Substitutions in a minibinder against nicotinamidase

The target is nicotinamidase.

Target sequence: METVKSTRNVLVAVDVQHDFIDGSLAVTKGEQVVAPLNTIAETVRHHDGQVVFTRDWHPAKTPHFTNFGGQWPVHCVAGTTGASFHDKLDVQPNDIIINKGMGQTDGYSGWEGQSDTGETLETIITPRTPHEKVKVFLGGLATDFCVKATALNIANHFRDDARVSIHLLREAIRAVGLTPTDEEEALAAMKEARVLAVSTDEAKMIIKRSVQ

Starting binder sequence: ERRFRFPRGSLESYKEAAWMIQAYARVLPLTPEQAERFKELFERMRDALMRKDIEALDEIVDEFEELLEEVAASQ

Predicted structure:
Amino acid sequence: METVKSTRNVLVAVDVQHDFIDGSLAVTKGEQVVAPLNTIAETVRHHDGQVVFTRDWHPAKTPHFTNFGGQWPVHCVAGTTGASFHDKLDVQPNDIIINKGMGQTDGYSGWEGQSDTGETLETIITPRTPHEKVKVFLGGLATDFCVKATALNIANHFRDDARVSIHLLREAIRAVGLTPTDEEEALAAMKEARVLAVSTDEAKMIIKRSVQ
Amino acid sequence: ERRFRFPRGSLESYKEAAWMIQAYARVLPLTPEQAERFKELFERMRDALMRKDIEALDEIVDEFEELLEEVAASQ
């Protein structure tokens, strides 16, 4: 009897928070990631996938901040407006929230965080059986910082595991873009790691076909 | 002792420093003269990042640290 193949779709939406949109670390046009992320989140949920949101969730007294010996201005302090997800981001009760930058850590990559119940991107993405395929769809803020860091951590961990593939949601990312080439360089680095950009329409088609 | 010490040494460190510096411009109360100095320095930093000029970047970060210490001292 042939083993039944299964595919699980996972959306990872990185740091879609007020301090990265209209606060201290605002990303130009960062709010534009919200609509395509909501579209993919709905598609993933509809096809029995998992939707994951990462967020910076710093204690007020962290060595990450200048006031306590670090290098960063205050941002994304747990429980404040700056740490809140954008108001139009569609976060549902069964979605997973990964908190990062808690305690004494900087929290650059979503890979370093965990949910309130201890889930990590590693435990969520790891195939549950030898025959399960996992398709990760990644977006959020910022293309050239936290998104890139998260993408490369996932890609490196599963580099020899053909069951895991990673797609970057091209319309659901925005770069800090300190120079004109920053976004292009970030995309090239992710492409070299086999993280390939897809449109929203392509991602929807991939998700729908994967569960048929 | 100085409060502002930004990352240095690599292009990635200077990109990180530039984002931190940009954020400080949003949250600190700069005088018009300080804001103009900040703008001029940031344009020099962006240009040096594009040229990958590590020596220029290091000098520019020194100037930013001095400017931000001046701002902090006036609070």

All structures and binding outcomes here are computed predictions, and none is measured in an assay.

What does the binder substitution Y24H do to binding? It strengthens predicted binding. In the binder's first helix, Y24 hydrogen-bonds to target T66 and rests against P73. Histidine lies against both and hydrogen-bonds to the backbone of target Q71 instead, while binder A23 gains contact with target P73 and binder R26 with target S24. The smaller ring may let the helix settle closer to these loops. This variant becomes the working design.

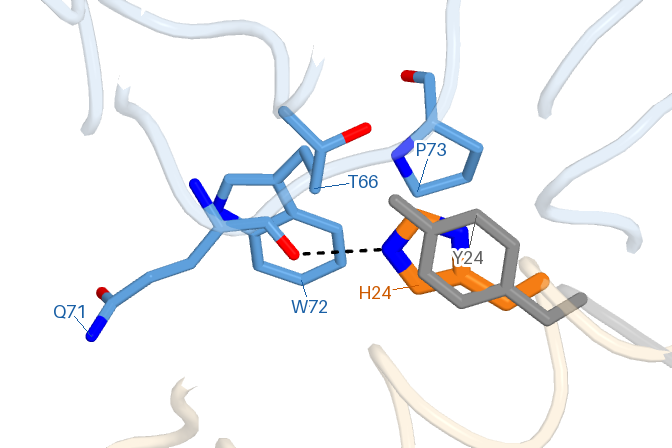
Y24H beside target T66, Q71, W72 and P73, with the old side chain gray, the new one orange and target residues blue. Each close-up shows one of several predicted models, with close polar atoms joined by dashes; the discussion ignores those that don't recur across predictions.

Would F6H+E12M+Q22M be a gain or a loss for binding? A predicted loss. Each replaces a glancing contact with a fuller one: binder H6 with target Q71, M12 with target F145, and M22 with target L178. Binder P7, however, comes away from Q71. The contacts do not clearly explain the loss, and the working design stays as it is.

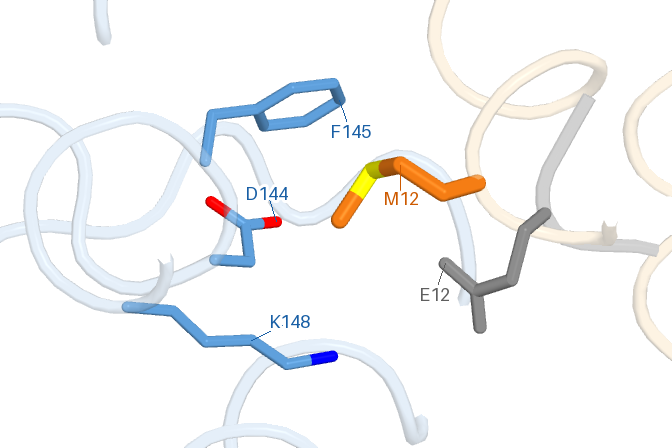
E12M near target D144, F145 and K148.

What is the likely consequence of W19F for target engagement? Probably no change, according to the prediction. Binder W19, in the first helix, sits in a hydrophobic pocket formed by target F20, L25, W72, F145 and V176. Phenylalanine reaches all but F20, which suggests that a smaller aromatic ring fills enough of the space. The working design keeps W19.

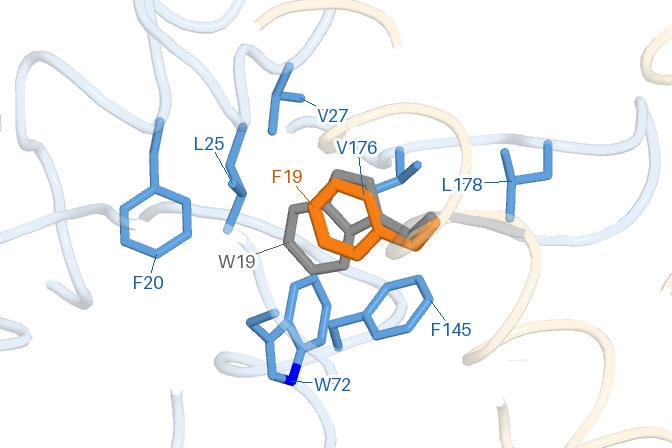
W19F among target F20, L25, W72, F145 and V176.

What happens to affinity when R3N+M20L+M50L is introduced? Predicted affinity falls sharply, and the set is dropped. In the binder's opening loop, position 3 loses its light touch on target T66 and G70. The leucines keep the methionines' partners, target Q71 and W72 for position 20 and target T179 and P180 for position 50. Elsewhere, binder A18, A23 and R26 lose packing against target L178, L25 and S24, respectively. The first helix may have shifted, but no single substitution can be blamed.

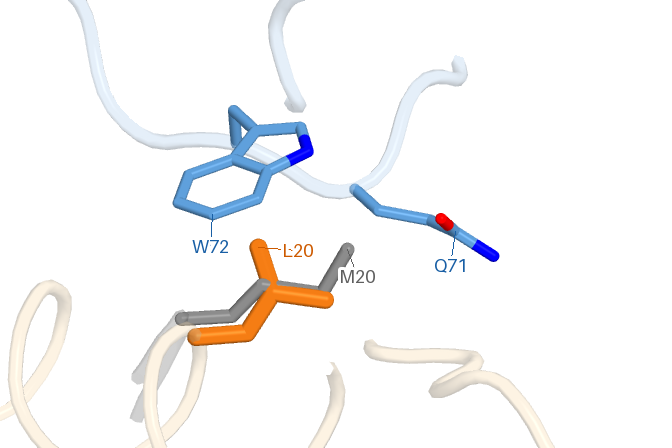
M20L beside target Q71 and W72.

What does M20I do to binding? Nothing notable; modelled binding holds steady. Isoleucine lies against target Q71 and W72 as methionine does, so a shorter, branched hydrophobic side chain seems adequate here. A salt bridge appears between binder K52 and target E185 without evident benefit, and the working design is unchanged.

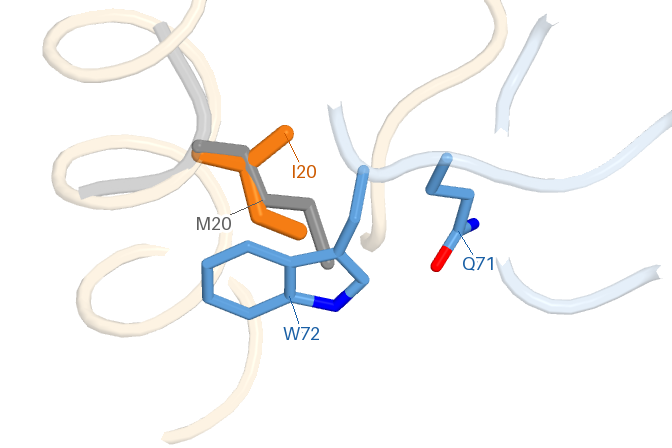
M20I beside target Q71 and W72.

Would A18Y be a gain or a loss? A loss in predicted binding, so A18 stays. This first-helix alanine touches target L178. Tyrosine does too, but F42 in the binder's second helix loses its own contact with that leucine. The large ring may crowd a spot where a methyl group leaves room for both binder residues.

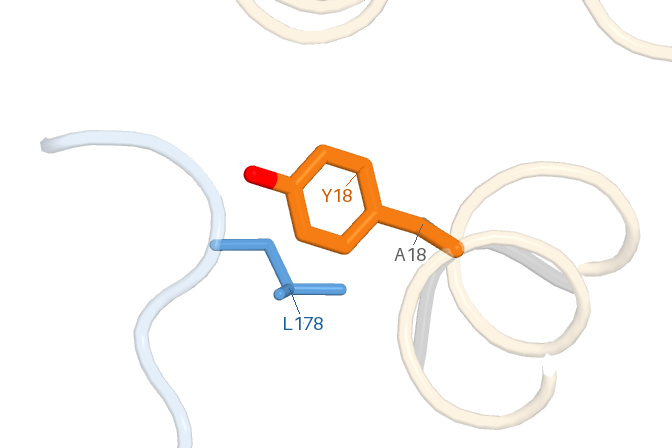
A18Y next to target L178.

How is P7L+Q22V+A23W likely to affect engagement? Much weaker engagement is predicted, and the set is not kept. Binder L7 stays against target Q71 and adds a backbone hydrogen bond, while position 22 still only grazes target L178. In the first helix, A23 touches target L25 and P73; tryptophan also reaches W72 and H75 and hydrogen-bonds to S24. Yet binder R26 and V27 lose their packing against S24, and binder A18 leaves L178. Bulk at position 23 may wedge the helix away, though the trial does not isolate it.

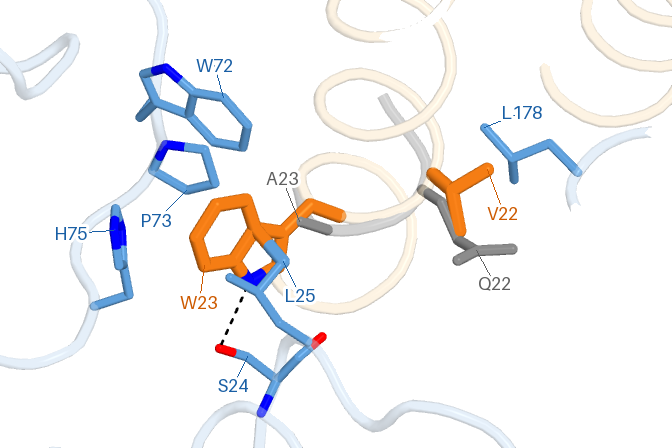
A23W and Q22V with target S24, L25, W72, P73, H75 and L178.

What happens to affinity with R5Q+A23P+R26N? Computed affinity falls steeply, so the working design stands. Binder Q5 preserves the backbone hydrogen bond to target Q71, and binder P23 keeps alanine's partners. Binder R26 hydrogen-bonds to the backbone of target S24 and A26, whereas the shorter asparagine finds no lasting contact. Binder W19 also loses target L25. Both the missing arginine bonds and proline's tendency to distort a helix are plausible causes.

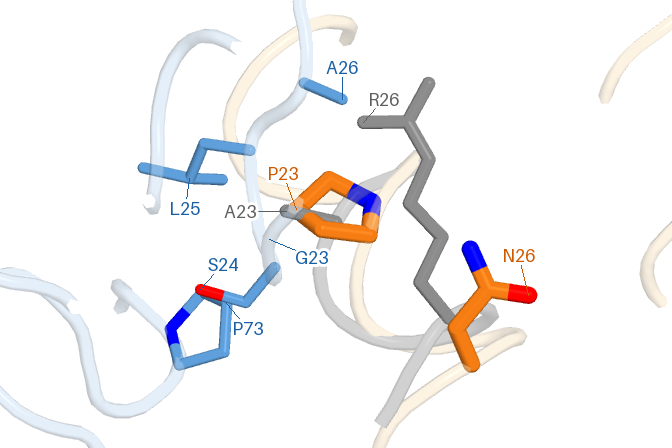
A23P and R26N with target G23, S24, L25, A26 and P73.

What does F4L+A23H+L49H do to binding? It weakens predicted binding and is set aside. In the binder's opening loop, L4 keeps target T66 and adds Q71, and in its second helix H49 keeps target T179. Binder H23 adds a hydrogen bond to target S24 and contact with H75. As with tryptophan there, binder A18, R26 and V27 lose packing, which again suggests crowding, although the other substitutions may contribute.

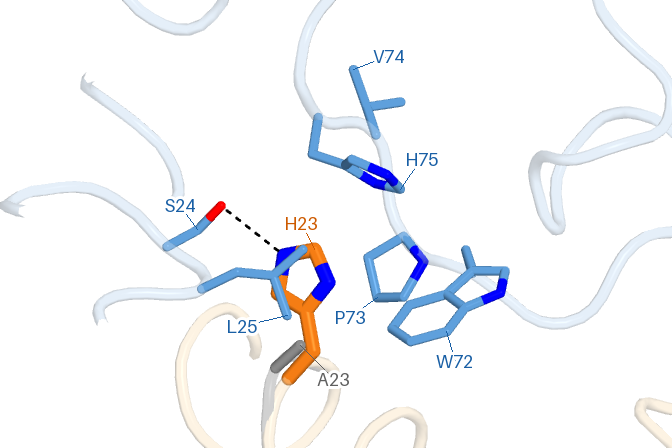
A23H among target S24, L25, W72, P73, V74 and H75.

Would E16V+F42Y+L49I be a gain or a loss for binding? A modelled loss, so none is carried forward. Binder E16, in the first helix, lightly touches target W72, Y108 and F145 in the working design, while valine settles against F145 alone. Binder I49 keeps target T179, but Y42 hardly reaches target L178, where phenylalanine sits snugly. An added hydroxyl may suit that nonpolar contact poorly, though its effect cannot be separated from the others.

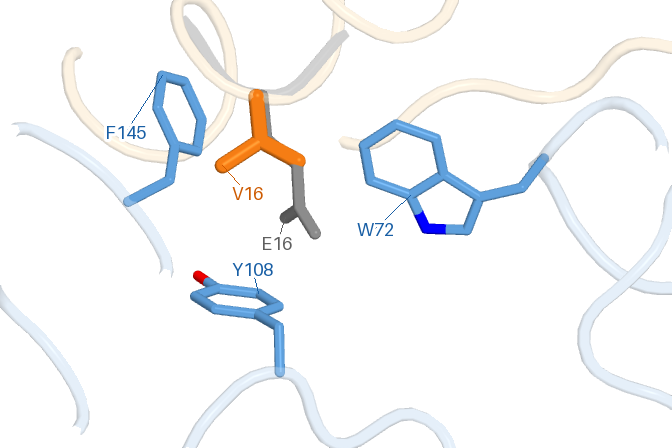
E16V near target W72, Y108 and F145.

What consequence should R26W have for engagement? Weaker engagement is expected, and R26 stays. Tryptophan rests against target S24 but gives up the hydrogen bonds to the backbone of S24 and A26. Arginine's long, flexible side chain ends in donors well suited to backbone carbonyls. Because this substitution comes alone, it is good evidence that those bonds matter.

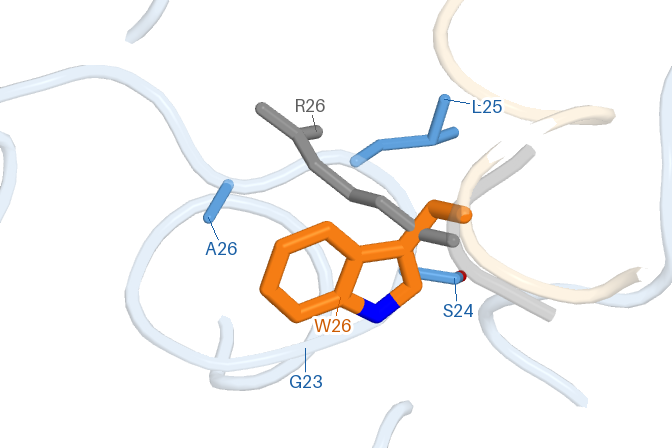
R26W beside target G23, S24, L25 and A26.

What happens to affinity when E16L+M20L+R26K enters the binder? Predicted affinity falls, and the set is dropped. Binder L16 fits more closely against target W72, Y108 and F145, and L20 keeps target Q71 and W72. Binder K26 still bonds to the backbone of target A26 but loses S24, along with arginine's packing. Positive charge alone may be insufficient there, although either leucine could share the blame.

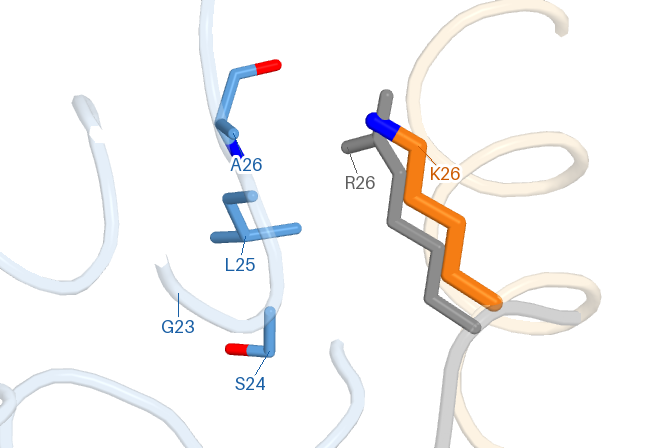
R26K beside target G23, S24, L25 and A26.

What does M20I+A23G+M50A do to binding? It strengthens predicted binding, and all three substitutions join Y24H in the working design. Binder I20 keeps target Q71 and W72, while G23 only brushes target S24, L25 and P73. Binder A50 gives up target P180 and scarcely meets T179. Meanwhile, binder K15 packs against target D182, and binder K52 forms a salt bridge with target E185. M20I alone gives that bridge without a gain, so the benefit probably involves one or both smaller residues, perhaps by letting the helices seat more comfortably.

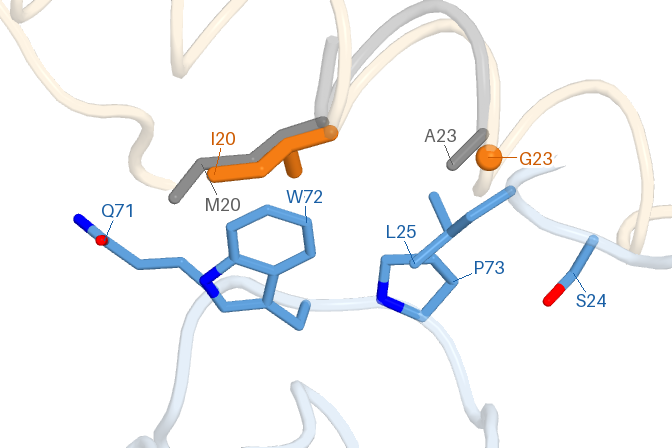
M20I and A23G with target S24, L25, Q71, W72 and P73.

Would F42Y+R46Q+K52Y be a gain or a loss? A predicted loss against the new working design, which is retained. Binder Y42 again slackens the contact with target L178, and Q46, like arginine, only skims target L178 and T179. At binder loop position 52, tyrosine replaces the salt bridge to target E185 with a hydrogen bond. Poorer packing, the lost charge pair or both could account for the result.

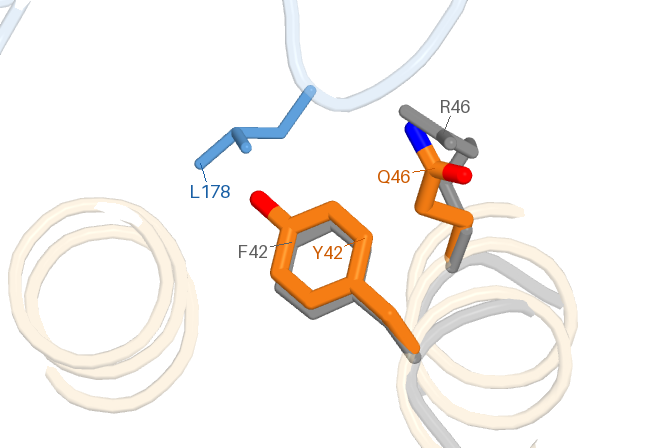
R46Q and F42Y near target L178.

What is the likely consequence of R46K for engagement? Probably no change in modelled engagement. At this second-helix position, lysine and arginine are both positively charged and both make only marginal contact with target L178 and T179, so little seems to be at stake. The working design keeps R46.

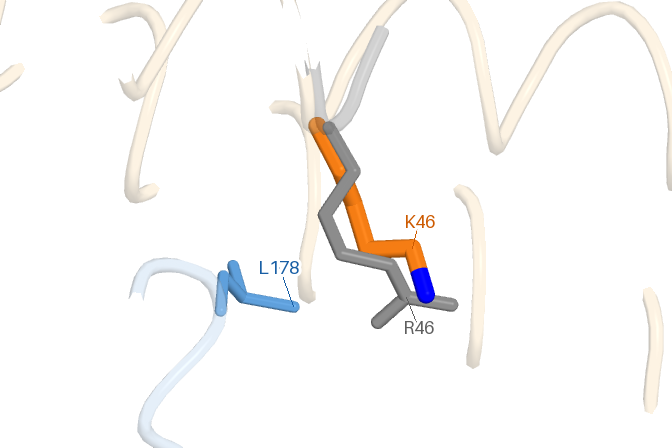
R46K near target L178.

The best design overall carries M20I+A23G+Y24H+M50A. It is predicted to bind far better than the starting binder, and its interface is modelled with confidence.

Final binder sequence: ERRFRFPRGSLESYKEAAWIIQGHARVLPLTPEQAERFKELFERMRDALARKDIEALDEIVDEFEELLEEVAASQ

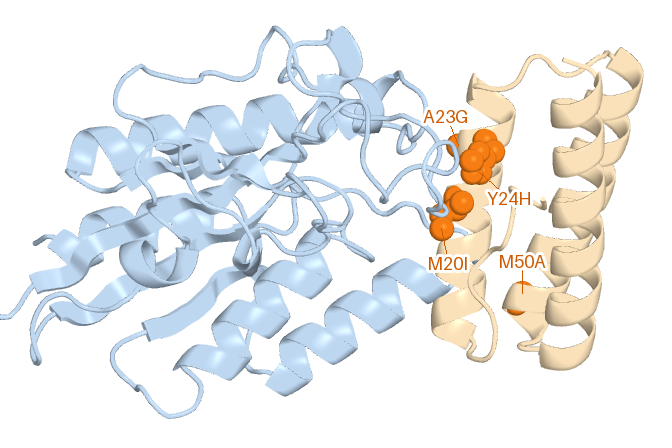
The final complex, with the target pale blue, the binder pale orange and side chains that differ from the start as orange spheres.

For this target, the predictions favor a first helix with an aromatic side chain at binder position 19, tryptophan or phenylalanine, in the pocket around target L25, W72, F145 and V176. Methionine or isoleucine suits position 20, against target Q71 and W72. Hydrogen bonds to the target's loop backbones also appear valuable: histidine is favored at position 24 for target Q71, and arginine at position 26 for target S24 and A26. Small residues fit around these anchors, with alanine at position 18 and, on the evidence of a combined trial, glycine at 23 and alanine at 50.

The favored design also keeps binder F42 and L49 against target L178 and T179, binder K15 and K52 paired with the acidic patch of target D182 and E185, and binder E16 hydrogen-bonded to target Y108. Its opening loop lies along target T66, N67 and Q71.

The predictions argue most directly against tyrosine at binder position 18 and tryptophan at 26. With less certainty, since these come only in combinations, they disfavor bulk or proline at 23, shorter replacements for R26, leucine at 20, hydrophobic replacements for E16, and tyrosine at 42 or 52. Extra contact at one position is a poor guide when its neighbors lose theirs.